# Fitting a minibinder to a winged helix-turn-helix regulator

How do you bind a surface that mixes hydroxyl groups, charges of both signs and a few hydrophobic side chains? Covering a polar group displaces its water, a cost the binder must repay with a polar partner or good packing. That is the problem posed by our target, a winged helix-turn-helix transcriptional regulator from the Terrabacteria group.

Target sequence: MDYGTCAAVCNVLSDATRLKIVDMLSCEEMCACDLLEHLEISQSTLSYHMKALTSCGLVLGEKQGPWMRYHLDTTRFEELARYIGHLSMEKEDCICEAAKRNCADSIKVNEQMEEKK

Starting binder, 94 residues: SITLRDLMREGPSAAAYDRQLDFLMEEEDRYPSAELTAEMNRFASTDDELDRREQRKQQAGGQQQQEQQQAIEALQAEATRQADALADILERAQ

Structure prediction before any mutation:
């Protein structure tokens, strides 16, 4: 996974309806009918959300006779979580090694702002 | 052939925005771009909220129905602006 791919996947997850769909699919695989029953959205809007989720690889769709069924690719989610975790880690091969002092100063300022009550 | 601007002439309704989204999904398959995808996400989010507000309006009475209608009109204006931006993106891609 790289910056571009991760950004694309995160962009797909930056929608409340798509997050709810993922949460629903974590319980069991579902067809479009099941999803529509719980989401209070149109079929067209669901089709767009499922297109986005399947296109980035978070959800797998399979034709089962005349119907589409969906399930999560949990391996893809684990890959995303590991990549995001790695981005936030202090690393020996830091991308901004030449400006390491400035990066550290920025982190200290942010920590002071976040701890403000 | 039909364009997004042709579909926009139907006026501002949830059904019209759904048809526009269906068209956009086909265009995204033909001309994929990060810019198109990002703007489509914003449009779909507005359409989701329109659907919810319309359902709440149908279930509401009196004052609450008026509040939902005002929110619907604001969202319709936003969806129209988003559809204009999407049309511009598609025209540049072709």
């Amino acid at each position: 996974m790289d910056y571009g791919t991760c950004a694309a996947v995160c962009n797909v997850l930056s929608d409340a309806t798509r997050l709810k769909i993922v949460d629903m699919l974590s319980c069991e695989e579902m067809c479009a009918c099941d999803l529509l029953e719980h989401l209070e959205i149109s079929q067209s809007t669901l089709s767009y959300h499922m297109k986005a989720l399947t296109s980035c690889g978070l959800v797998l769709g399979e034709k089962q006779g005349p119907w589409m069924r969906y399930h999560l690719d949990t391996t893809r989610f684990e890959e995303l979580a590991r990549y995001i975790g790695h981005l936030s880690m202090e690393k020996e091969d830091c991308i901004c090694e030449a400006a390491k002092r400035n990066c550290a100063d920025s982190i200290k300022v942010n920590e002071q702002m976040e701890e403000k009550k | 052939s039909i364009t997004l601007r042709d579909l926009m002439r139907e006026g501002p309704s949830a059904a019209a925005y759904d048809r526009q989204l269906d068209f956009l999904m086909e265009e995204e398959d033909r001309y994929p771009s990060a810019e198109l995808t990002a703007e489509m996400n914003r449009f779909a989010s507005t359409d989701d909220e329109l659907d919810r507000r319309e359902q709440r309006k149908q279930q509401a009475g009196g004052q609450q129905q008026q509040e939902q209608q005002q929110a619907i009109e604001a969202l319709q204006a936003e969806a129209t602006r988003q559809a204009d931006a999407l049309a511009d993106i598609l025209e540049r891609a072709q």

The target presents Thr17, Arg18, Leu39, Ser44, Thr45, Ser47, Tyr48, His49 and Lys51 on helices, and Asp15, Glu40, Ile41 and Ser42 on loops. The binder meets it with helices 2 and 3.

Every structure and binding effect here is computed, and none is measured. Each variant is made from the incumbent, the best design so far, and compared with it.

## Asp29→Glu/Ala44→Gly

The binder's Asp29 forms a salt bridge with target Lys51, and its Ala44 rests against target Tyr48. Can you say whether these mutations raise predicted binding?

Result: They don't; they lower it. No reliable pose emerges. Glycine removes a packing methyl and tends to destabilize helices, while glutamate may overreach the lysine, but either mutation could be responsible.

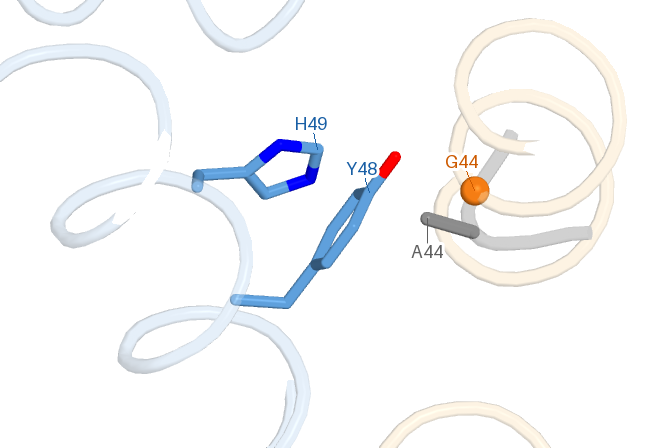
Ala44→Gly near target Tyr48 and His49, with the old side chain gray, the new one orange and target residues blue. Dashes in these pictures mark polar contacts in a single prediction; the text goes by what most predictions agree on, which may be fewer bonds.

## Glu28→Arg

The binder's Glu28 also pairs with target Lys51. Is an arginine variant worth pursuing?

Result: No, it is predicted to bind worse. Its placement is uncertain, leaving no contacts to explain the loss. Charge reversal is a tempting answer, but this variant alone cannot show that the salt bridge is needed.

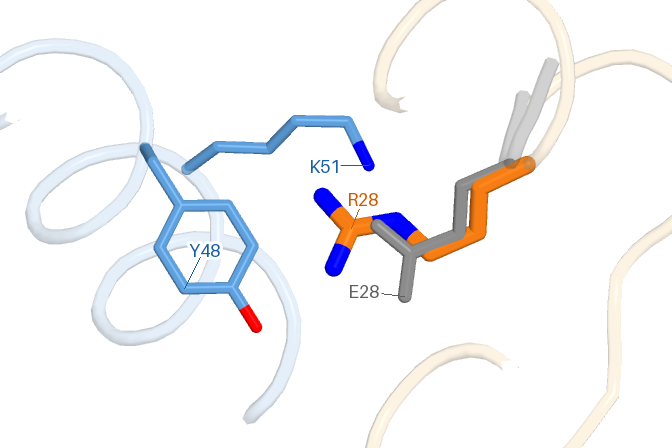
Glu28→Arg, laid onto the earlier pose, with target Tyr48 and Lys51.

## Met25→Trp/Gln55→Asn

The binder's Met25 lies across target Ser47 and Tyr48, while its Gln55 only grazes target Glu40. Could these mutations cost the binder some grip?

Result: Yes, the predicted grip loosens. The binder finds no dependable position. A rigid indole may not fit where flexible methionine does, although the shortening at position 55 could contribute.

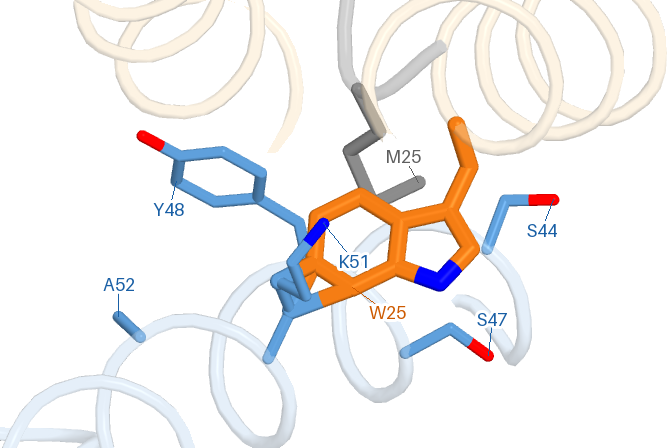
Met25→Trp beside target Ser47, Tyr48 and Lys51.

## Leu21→Gln

The binder's Leu21 sits against the ring of target Tyr48. Would glutamine strengthen the grip?

Result: No, it weakens the modelled grip. With the pose in doubt, we can only infer that a polar amide is a poor substitute for hydrocarbon beside this ring.

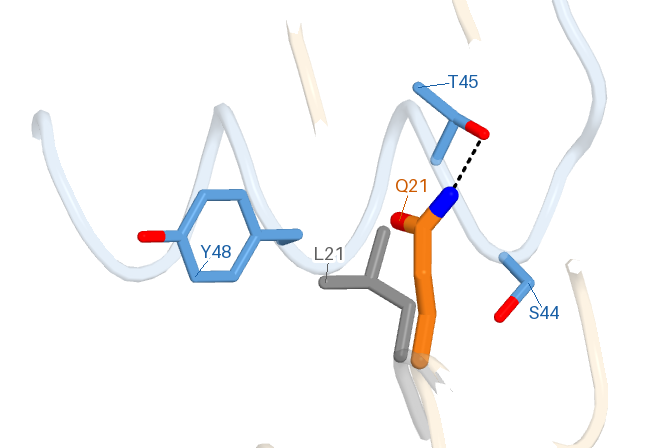
Leu21→Gln near target Ser44, Thr45 and Tyr48.

## Asn41→Phe/Asp48→Asn

The binder's Asn41 hydrogen-bonds to target Arg18 and makes a backbone hydrogen bond with Tyr48. Its Asp48 hydrogen-bonds to target Thr17 and His49, close to the like charge of Asp15. Does this pair raise binding?

Result: It doesn't; predicted binding falls. No convincing complex forms. Phenylalanine cannot replace the amide's hydrogen bonding, which may outweigh any relief from neutralizing Asp48, but the effects cannot be separated.

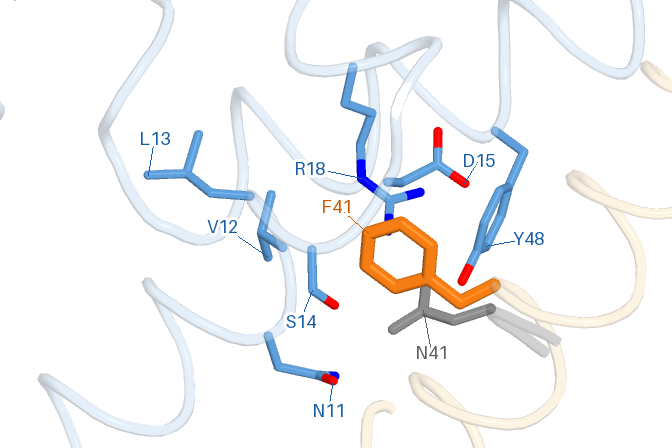
Asn41→Phe, laid onto the earlier pose, near target Asp15, Arg18 and Tyr48.

## Asn41→Asp

The incumbent is still the starting design, with Asn41 bonded to target Arg18 and Tyr48. Is aspartate worth pursuing here?

Result: Yes, it is predicted to bind better, and this variant becomes the incumbent. Asp41 forms a salt bridge with Arg18, keeps the backbone bond, and adds hydrogen bonding and packing with Tyr48. Elsewhere, binder Asp51 comes against target Ile41. The likely advantage is a charge complementary to arginine with almost no change in shape.

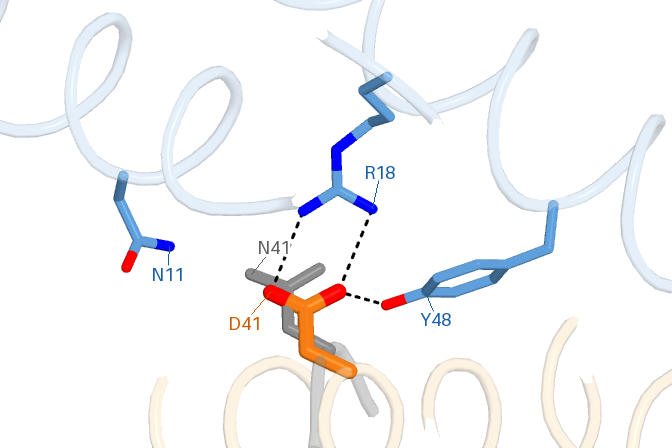
Asn41→Asp with target Asn11, Arg18 and Tyr48.

## Asp41→Asn/Ser45→Ala

The binder's Asp41 engages target Arg18 and Tyr48, while its Ser45 has no steady partner. Could changing both cost some grip?

Result: Yes, the computed grip loosens. Asn41 still hydrogen-bonds to both residues, but the salt bridge, backbone bond and packing disappear. Ala45 makes no lasting contact. The lost charge is the likelier cause, consistent with the previous variant.

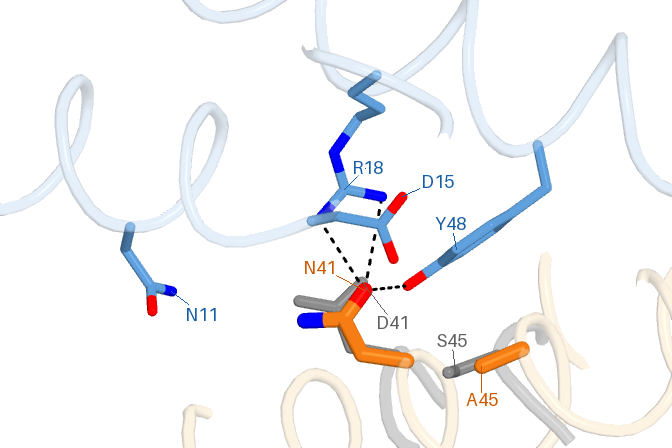
Asp41→Asn/Ser45→Ala near target Asp15, Arg18 and Tyr48.

## Asp22→Glu/Gln55→Arg

The binder's Asp22 hydrogen-bonds to target Ser44, and its Gln55 leans on target Glu40. Would these longer side chains strengthen the grip?

Result: Yes, predicted binding strengthens, and both mutations are carried forward. Glu22 keeps the hydrogen bond and adds packing against Ser44, while Arg55 lies along Glu40. Binder Asp48 gains a hydrogen bond to target Thr45 as Asp47 trades its own for packing, and Asp41 loses its packing with target Tyr48. We cannot yet credit either mutation.

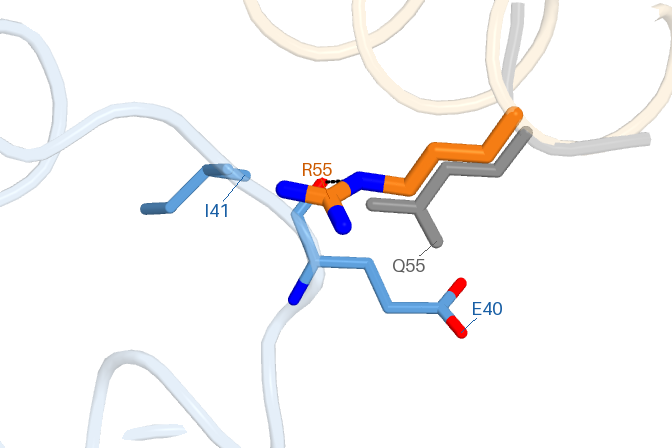
Gln55→Arg beside target Glu40 and Ile41.

## Arg55→Gln

The binder's Arg55 lies along target Glu40. Can you say whether restoring glutamine, with Glu22 retained, raises binding?

Result: It doesn't; it lowers predicted binding. Gln55 still touches Glu40, but the hydrogen bond to target Thr45 reverts from binder Asp48 to Asp47. This isolates a contribution from Arg55, plausibly attraction to the acidic loop, though no salt bridge appears.

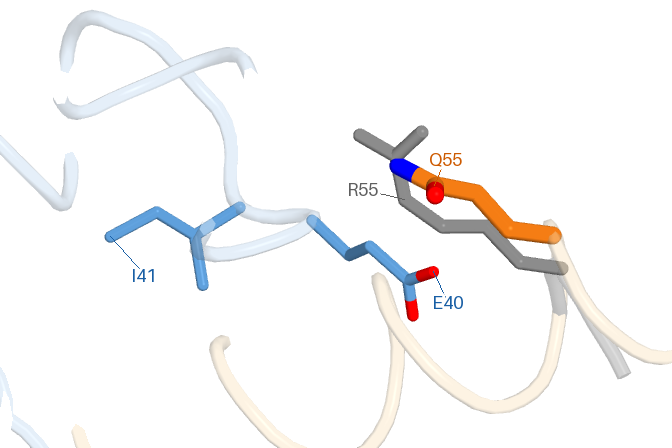
Arg55→Gln beside target Glu40 and Ile41.

## Asp47→Leu

The binder's Asp47 touches target Thr45 without hydrogen-bonding to it. Is a leucine variant worth pursuing?

Result: Yes, it is predicted to bind far better, and it becomes the incumbent. Leu47 also rests against Thr45, probably covering it without the cost of desolvating a carboxylate.

The neighbors adjust too. Binder Asp18 moves its hydrogen bond from target Ser42 to Ser44, which Leu21 now touches and Glu22 releases. Binder Thr37 gains a backbone hydrogen bond with target Tyr48.

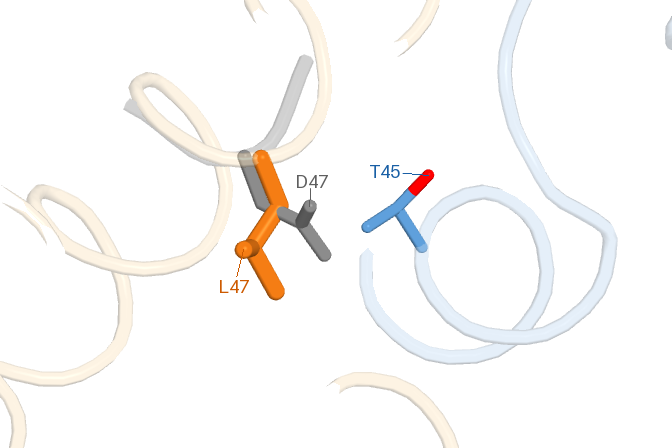
Asp47→Leu against target Thr45.

## Asp18→Tyr

The binder's Asp18 now both touches and hydrogen-bonds to target Ser44. Could tyrosine cost some grip?

Result: Yes, the predicted grip loosens sharply. Tyr18 lies against target Ser42 and Ser44 without the hydrogen bond. Binder Leu21 loses Ser44, and Thr37 loses its bond with target Tyr48. These serines seem to favor a compact acceptor over a large ring.

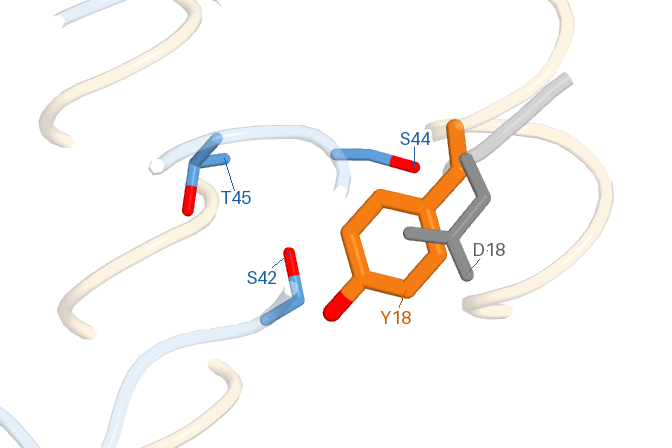
Asp18→Tyr near target Ser42, Ser44 and Thr45.

## Met40→Trp

The binder's Met40 nestles against target Tyr48. Would tryptophan strengthen the grip?

Result: No, the modelled grip is much weaker. No trustworthy pose remains. Stacking two aromatics sounds attractive, but a space that suits methionine may be too tight for an indole.

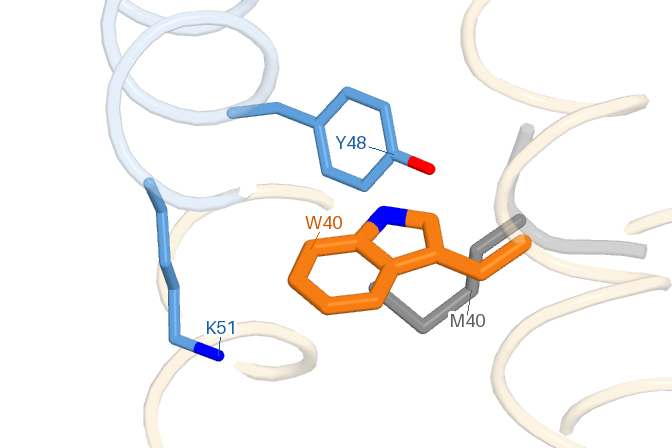
Met40→Trp near target Tyr48 and Lys51.

## Glu28→Lys

The binder's Glu28 still forms its salt bridge with target Lys51. Does lysine here raise binding?

Result: It doesn't; predicted binding is about flat, and the incumbent stays. Lys28 has no steady partner, and binder Met25 loses its contacts with target Ser47 and Lys51. The bridge thus appears dispensable in this design. Charge alone does not explain the earlier arginine result, which came in a different background.

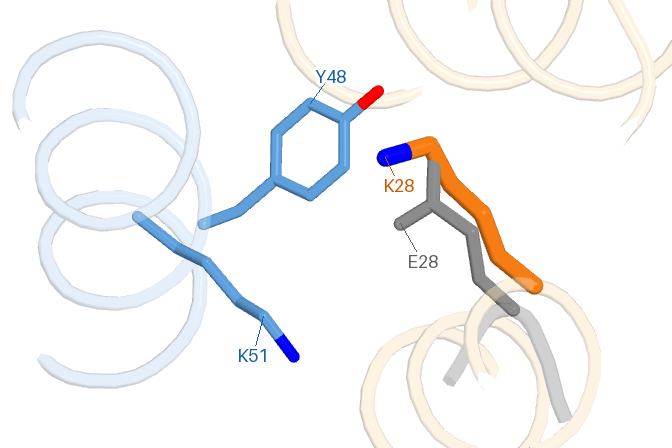
Glu28→Lys near target Tyr48 and Lys51.

## Asp18→Leu/Asp51→Leu

The binder's Asp18 hydrogen-bonds to target Ser44. Its Asp51 touches target Ile41 and hydrogen-bonds to the backbone of Ser42. Is the double leucine variant worth pursuing?

Result: No, it is predicted to bind far worse. Both leucines touch Ser42, Leu18 also touches Ser44, and neither replaces the hydrogen bonds. Binder Glu22 regains Ser44, but Leu21 loses it and Leu47 leaves target Thr45. Unlike Asp47, these aspartates had polar partners, which may explain the contrast, though their shares of the loss are unknown.

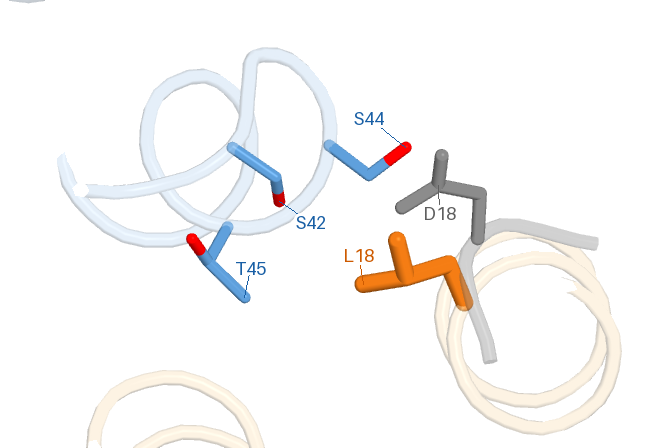
Asp18→Leu near target Ser42, Ser44 and Thr45.

## Asp48→Ser/Arg52→Gln

The binder's Asp48 hydrogen-bonds to target Thr17, Thr45 and His49 and touches Ile41, still near Asp15. Its Arg52 bonds to target Thr17 and the Leu39 backbone and lies against Glu40. Could these mutations cost some grip?

Result: Yes, the computed grip loosens greatly. Ser48 keeps only His49, and Gln52 only the Leu39 backbone. Binder Asp18 also slips back to target Ser42. Dismantling this network probably costs more than escaping Asp15 saves, but neither mutation is tested alone.

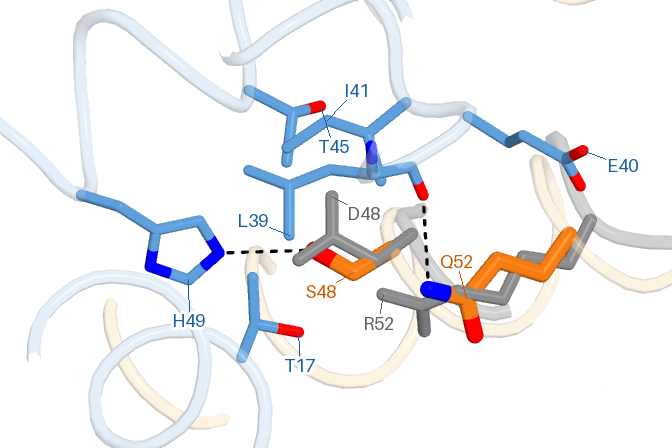
Asp48→Ser/Arg52→Gln with target Thr17, Leu39, Glu40, Thr45 and His49.

## Asp18→Leu/Glu28→Gln

The binder's Asp18 bonds to target Ser44, and its Glu28 pairs with target Lys51. Would neutralizing both strengthen the grip?

Result: No, the predicted grip is far weaker. The pose shifts, putting Leu18 against target Ser44, Thr45 and Tyr48, while binder Leu21 loses Ser44 and Thr45. Gln28 has no steady contact. Since position 28 tolerates lysine and every replacement of Asp18 fares badly, Leu18 is the likelier cause.

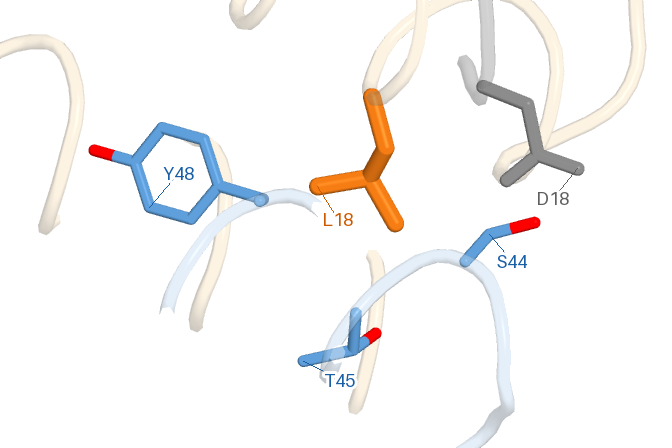
Asp18→Leu, with the old binder laid onto the new pose, near target Ser44, Thr45 and Tyr48.

## What this target wants

The best design carries Asp22→Glu/Asn41→Asp/Asp47→Leu/Gln55→Arg. It is predicted to bind far better than the start, with a confidently modelled interface.

Final sequence: SITLRDLMREGPSAAAYDRQLEFLMEEEDRYPSAELTAEMDRFASTLDELDRRERRKQQAGGQQQQEQQQAIEALQAEATRQADALADILERAQ

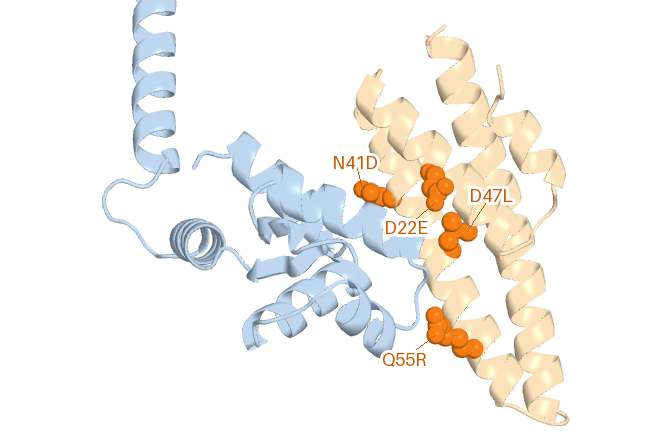
The final complex, with the target pale blue, the binder pale orange and side chains that differ from the start as orange spheres.

The predictions favor modestly sized nonpolar side chains around target Tyr48, supplied by binder Leu21, Met25, Met40 and Ala44. Against target Thr45, they strongly favor Leu47 over an aspartate with no hydrogen-bond partner.

Around that patch, they favor well-matched polar groups: binder Asp41 for target Arg18, Asp18 for target Ser44, and Arg55 beside target Glu40. Binder Asp48 and Arg52 appear worth keeping together for their network around target Thr17, as does Asp51 at the Ile41–Ser42 loop, though none is isolated. Binder Glu28 and Asp29 both pair with target Lys51, but the former looks optional. Binder Glu22 ends without a steady contact or a demonstrated benefit of its own.

The predictions argue against tryptophan or glutamine in the Tyr48 patch, and against trading hydrogen-bonded aspartates for hydrophobic bulk. They favor replacing a charge with hydrocarbon where it touches the target without a polar partner.